Antibody variants against a Modestobacter anti-sigma factor antagonist

The target was an anti-sigma factor antagonist from Modestobacter: MSAPSGTRDLDVRVGMIDGGCTVTVVGEVDTLGAPVLGGCLDELLACPDVRAVELDLSGVTFLDSAGLTVLVRAHRTAEGSGRVLRLRCGTGRAVLRPLQLTGLVDVLTLADAPDGLSRHLNV

The starting antibody Fv, numbered sequentially along each chain, was: VH: QVQLVQSGAEVKKPGSSVKVSCKASGYTSQDDIVHWVRQAPGQGLEWIGVIDPFIGFAAYNQKFKGRATITADKSTSTAYMELSSLRSEDTAVYYCARSRFEDPYHISPFDVWGQGTLVTVSS VL: QIQLTQSPSSLSASVGDRVTITCSASSSVSSVYWYQQKPGKAPKAWIYKTSNLASGVPSRFSGSGSGTDYTLTISSLQPEDFATYYCQQISNMPWTFGGGTKVEIK

Every structure and outcome here came from computed predictions of the interface, and no affinity was measured.

1. The first step was light I90->Y, at a CDR-L3 position that had no lasting contact with the target. The substitution was predicted to be harmless, but no help either. Tyrosine found no steady partner, which probably explains the indifference, although heavy Y105 lost its packing against target L96. The starting design remained the parent, the best design so far and the basis for the next step.

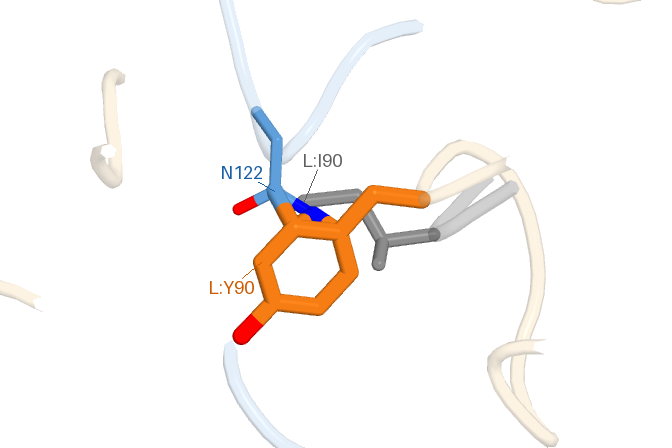
Light I90->Y is shown with target N122, with the old side chain in gray, the new one in orange and the target in blue. Here and below, any dashes link polar atoms that lie close in one sampled model; a bond that most other predictions lack is treated as absent in the text.

2. Heavy F57->E changed a CDR-H2 ring that lay against target D64, L68, P98, L101 and T102. This was predicted to diminish binding, and it was dropped. The variant could not be placed on the target with confidence, so its contacts were unknown. A charged carboxylate presumably suited this largely nonpolar patch poorly, especially beside the acidic target D64.

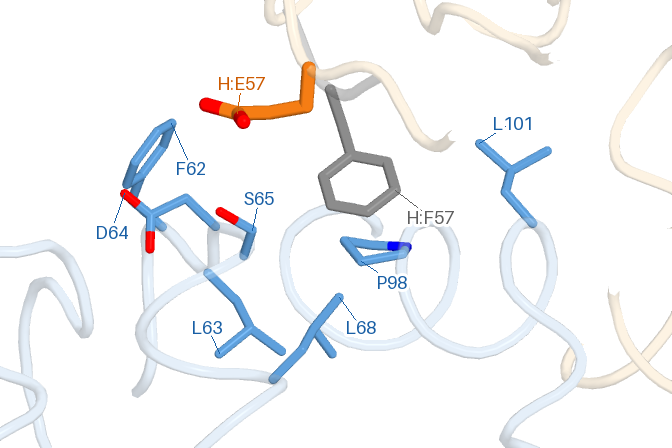
Heavy F57->E is shown in an overlay with target D64, L68, P98 and L101.

3. In CDR-H3, heavy P104->L replaced a proline that made a backbone hydrogen bond to target Q100. The variant scored about level with the parent and was not kept. Leucine preserved the bond and reached target L96, while heavy F54 met target R93. A backbone bond need not depend on the side chain, which may explain the tolerance, but the extra packing brought no evident benefit.

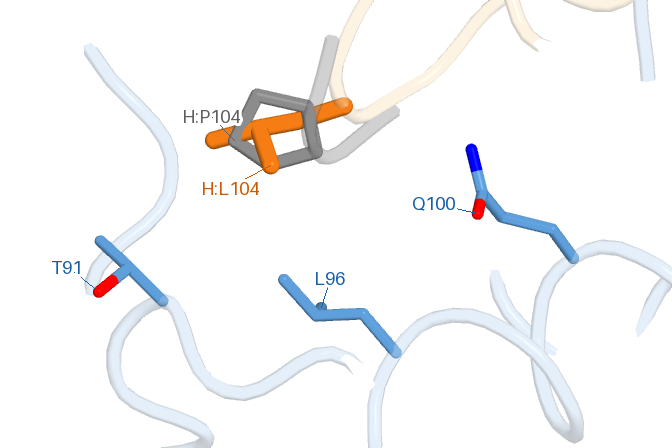
Heavy P104->L is shown with target T91, L96 and Q100.

4. Next came heavy Y105->F + light S91->Y. The CDR-H3 tyrosine rested on target L96 and P114 and made a backbone hydrogen bond to target Q100, while the CDR-L3 serine only grazed target G103 and D106. The pair was a predicted loss, so the parent stayed. No reliable bound arrangement emerged. Removing the heavy-chain hydroxyl or crowding the interface with a new light-chain ring could each have been responsible.

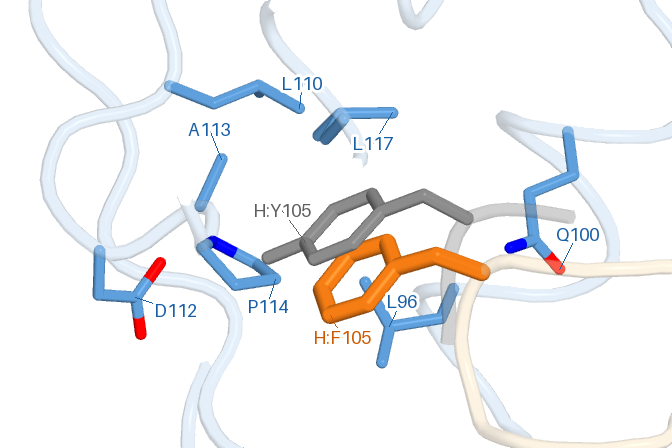
Heavy Y105->F is shown with target L96, Q100, L110, A113 and P114.

5. Light Y48->Q + light N52->L altered a framework residue and a CDR-L2 residue, neither in steady contact with the target. Predicted binding was essentially unchanged, and the pair was left behind. The new side chains did not engage the target either, though heavy F54 picked up target R93. Both positions seemed to lie outside the working interface.

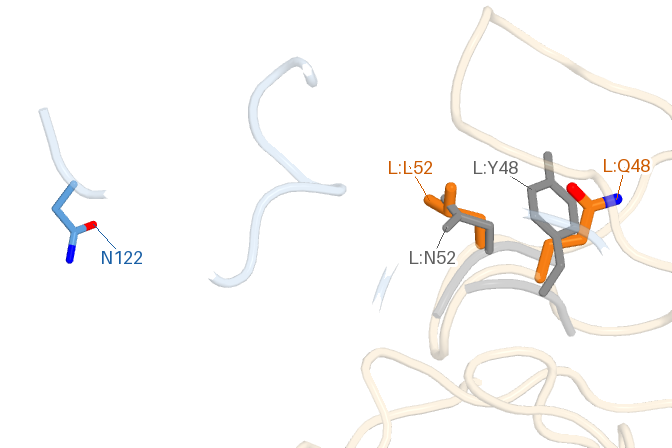
Light Y48->Q + light N52->L is shown with target N122.

6. Heavy F57->L + heavy P104->S changed both the ring on the patch around target L68, P98 and L101 and the proline whose backbone bonded to target Q100. The combination scored below the parent and was discarded. Its position on the target was too uncertain to read contacts from. Steps 2 and 3 cast more suspicion on the loss of the ring, whose broad face leucine might not replace, but neither of these substitutions was tried alone.

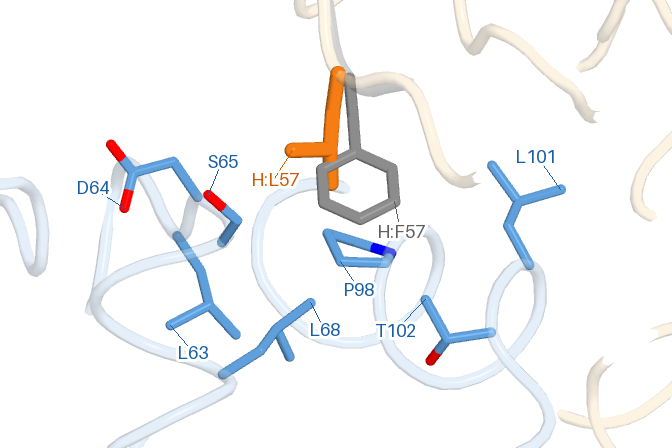
Heavy F57->L is shown in an overlay with target D64, L68, P98, L101 and T102.

7. This step combined heavy Q30->D + heavy I107->R. The CDR-H1 glutamine made a backbone hydrogen bond to target R97, and the CDR-H3 isoleucine just brushed target L101. Together the substitutions were predicted to boost binding, and the variant became the parent. Aspartate kept the backbone bond, while arginine lay along target Q100, hydrogen-bonded to its backbone and formed a salt bridge with target D106. Among other adjustments, heavy F54 met target R93, and heavy D103 replaced heavy P104 in bonding to target Q100. Arginine's polar reach was a plausible cause, as was an added acid near the target's arginines, and this step could not separate them.

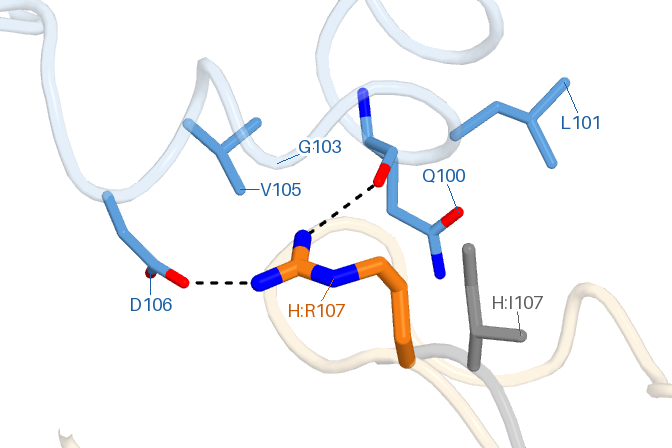
Heavy I107->R is shown in an overlay with target Q100, L101, G103, V105 and D106.

8. Heavy H106->S shortened a CDR-H3 residue that touched target H120 and made a backbone hydrogen bond to target Q100. The result was neither a predicted gain nor a predicted loss, and histidine stayed. Serine retained the backbone bond but gave up target H120, and heavy D103 lost its bond to target Q100. Those two lost contacts apparently mattered little.

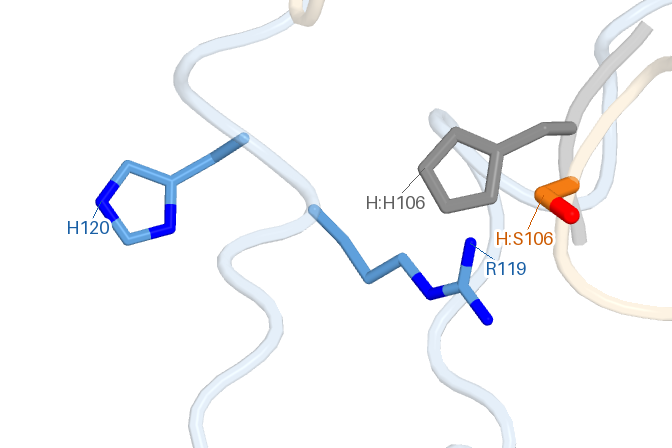
Heavy H106->S is shown with target R119 and H120.

9. Light M93->G removed a CDR-L3 side chain that leaned on target T102. It was predicted to be helpful and was carried forward. Glycine made no steady contact. Heavy V50 took over from heavy I33 and D52 against target L101, and heavy R107 lost its salt bridge to target D106. Less bulk or a more flexible loop may have let the interface settle differently, but the contacts alone did not explain the gain.

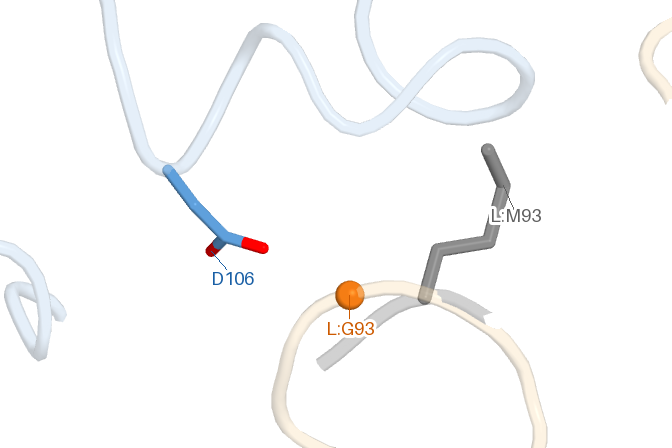
Light M93->G is shown in an overlay with target D106.

10. Heavy Y105->R replaced a ring that by now lay across target L110, A113, P114 and L117. The variant scored below the parent and was set aside. The antibody shifted on the target, arginine formed a salt bridge with target D115, and light W95 reached target G103. A salt bridge, probably exposed to water, seemed a poor trade for aromatic packing on a nonpolar surface.

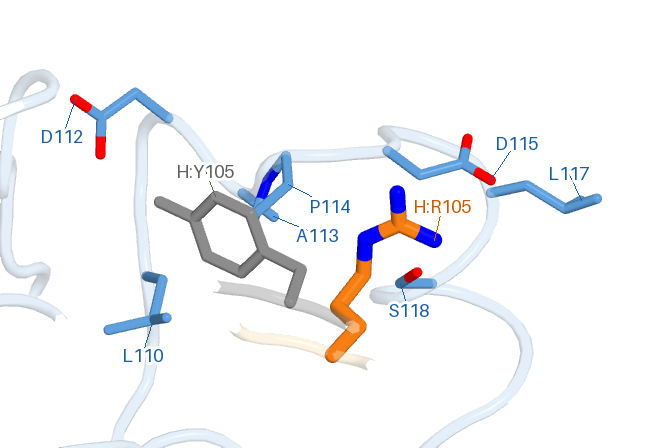
Heavy Y105->R is shown with target L110, A113, P114, D115 and L117.

11. In heavy D52->N + light N92->M, the CDR-H2 aspartate had pressed against target R97 and formed a salt bridge with it, whereas the CDR-L3 asparagine had hardly reached target D106. A large predicted loss followed, and neither substitution was kept. There was no trustworthy placement of this variant. Neutralizing the partner of target R97 looked the likelier cause, though the pair alone could not establish that.

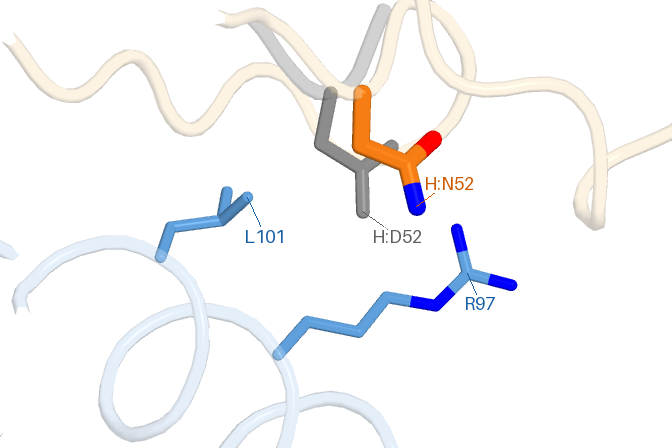
Heavy D52->N, from the paired substitution, is shown in an overlay with target R97 and L101.

12. Heavy D52->N was then made by itself, at the same aspartate paired with target R97. It too was predicted to be very harmful, and the parent stood. Again the bound arrangement was uncertain, but the light-chain change was evidently not needed for a large loss. Asparagine has nearly the shape of aspartate without the charge, so the salt bridge was probably what mattered.

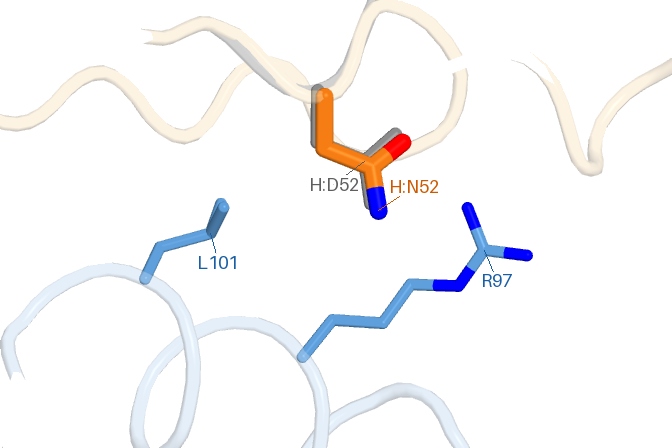
Heavy D52->N alone is shown in an overlay with target R97 and L101.

13. Heavy F101->E put an acid in place of a CDR-H3 ring that rested on target R97 and Q100. This variant scored above the parent and succeeded it. Glutamate stayed against target Q100, hydrogen-bonded to it and made a backbone hydrogen bond to target R97. Heavy Y105 gained packing on target L96 and V105, while some contacts lapsed, including that of heavy I55 with target P98. Unlike the patch in step 2, this part of the helix offered polar, basic surroundings, which likely suited glutamate.

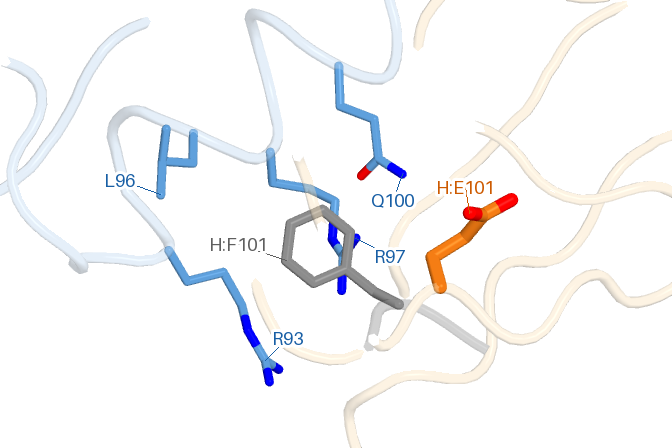
Heavy F101->E is shown with target R93, L96, R97 and Q100.

14. Heavy R107->I restored the starting residue where arginine was hydrogen-bonding to the backbone of target Q100. The reversal was predicted to diminish binding sharply, so arginine was retained. Isoleucine nestled against target Q100 and L101. Heavy E101 exchanged its hydrogen bonds to target R97 and Q100 for a salt bridge with that arginine, and heavy P104 left target L96. Heavy R107 thus mattered in this parent even without its earlier salt bridge, perhaps because it organized the hydrogen bonding of CDR-H3.

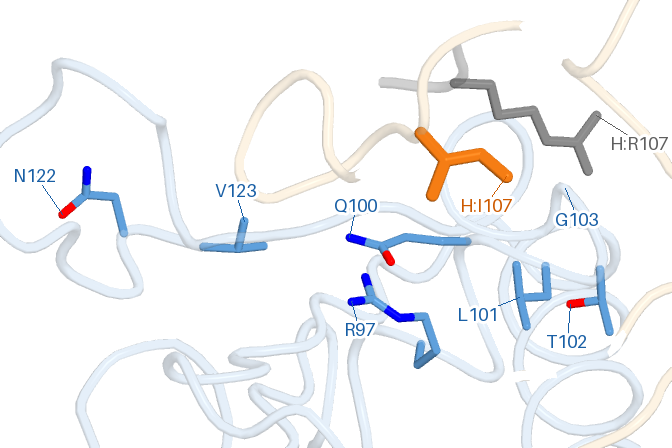
Heavy R107->I is shown with target R97, Q100, L101, T102 and G103.

15. Heavy D31->Q + heavy Y105->Q changed a CDR-H1 aspartate that formed salt bridges with target R93 and R97, and the tyrosine covering target L96, V105, A113 and P114. The pair scored far below the parent and went no further. Each glutamine only skimmed the target, and a new salt bridge from heavy D30 to target R93 did not make up the difference. Lost charge pairing and lost ring packing were both plausible causes, in unknown shares.

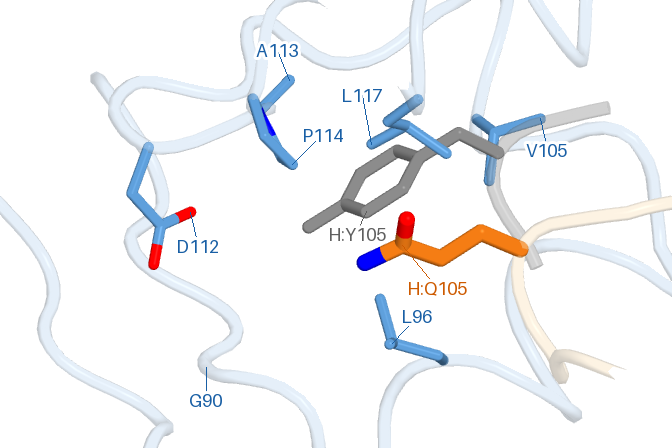
Heavy Y105->Q is shown with target L96, V105, A113, P114 and L117.

16. Heavy D31->K + heavy P104->T reversed the charge facing target R93 and R97 and replaced a proline lying on target L96. This was predicted to be harmful, and the parent was kept. The antibody shifted, with lysine scarcely reaching the two arginines and threonine touching target L96 and R97. Heavy E101 lost its backbone bond to target R97, and heavy Y105 lost target V105. Charge repulsion was the likelier explanation, since heavy position 104 had tolerated leucine earlier, but threonine was not tested alone.

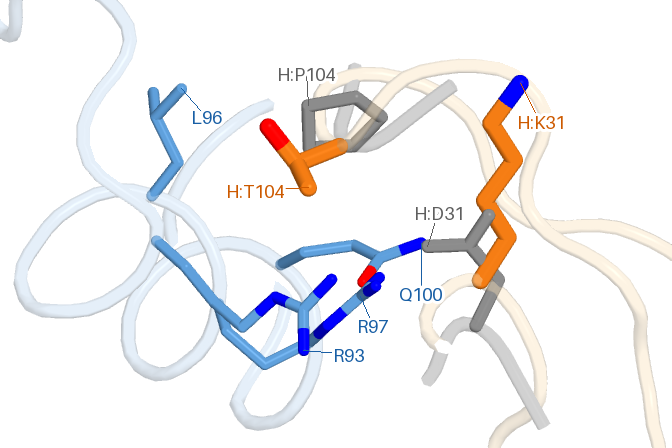
Heavy D31->K + heavy P104->T is shown with target R93, L96, R97 and Q100.

The best design overall was the one from step 13, carrying heavy Q30->D + heavy F101->E + heavy I107->R + light M93->G. It scored far above the start, and its predicted interface was moderately confident. Its sequence was: VH: QVQLVQSGAEVKKPGSSVKVSCKASGYTSDDDIVHWVRQAPGQGLEWIGVIDPFIGFAAYNQKFKGRATITADKSTSTAYMELSSLRSEDTAVYYCARSREEDPYHRSPFDVWGQGTLVTVSS VL: QIQLTQSPSSLSASVGDRVTITCSASSSVSSVYWYQQKPGKAPKAWIYKTSNLASGVPSRFSGSGSGTDYTLTISSLQPEDFATYYCQQISNGPWTFGGGTKVEIK

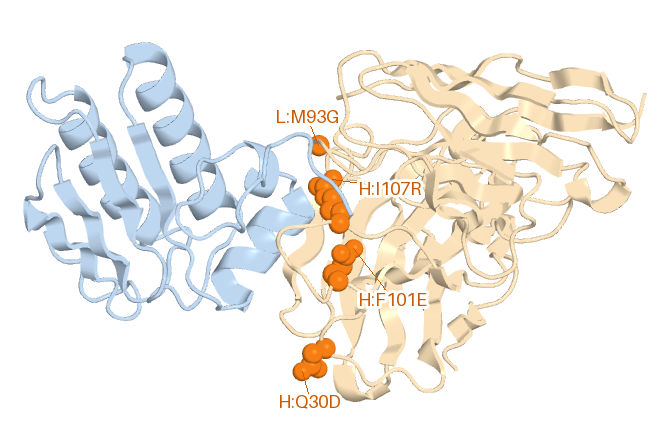
The whole final complex is shown with the target in pale blue, the binder in pale orange and the side chains that differ from the start as orange spheres.

Taken together, the predictions favored a binder that gripped the target's helical stretch from R93 to T102, mainly through the heavy chain. Target R93 and R97 called for acidic partners. The clearest case was heavy D52, where even an amide was very costly, while the evidence for heavy D31 came only from paired substitutions. Around target Q100, the predictions preferred the hydrogen-bonding side chains of heavy E101 and R107 to the hydrophobic ones they replaced. Heavy D30 accompanied that arginine, but its own contribution was never isolated.

On either side, the predictions favored aromatic rings on nonpolar surfaces: heavy F57 against target L68, P98 and L101, and heavy Y105 against target L96, V105, A113 and P114. Heavy V50 and light W95 also covered target L101, though neither was varied. Glycine was preferred to methionine at light 93, and the neutral substitutions at heavy 104 and 106 and light 48, 52 and 90 suggested some freedom there. The changes to avoid, by these predictions, were removing the acids facing target R97, putting charges in place of the rings at heavy 57 and 105, and giving up the arginine at heavy 107 for nonpolar packing.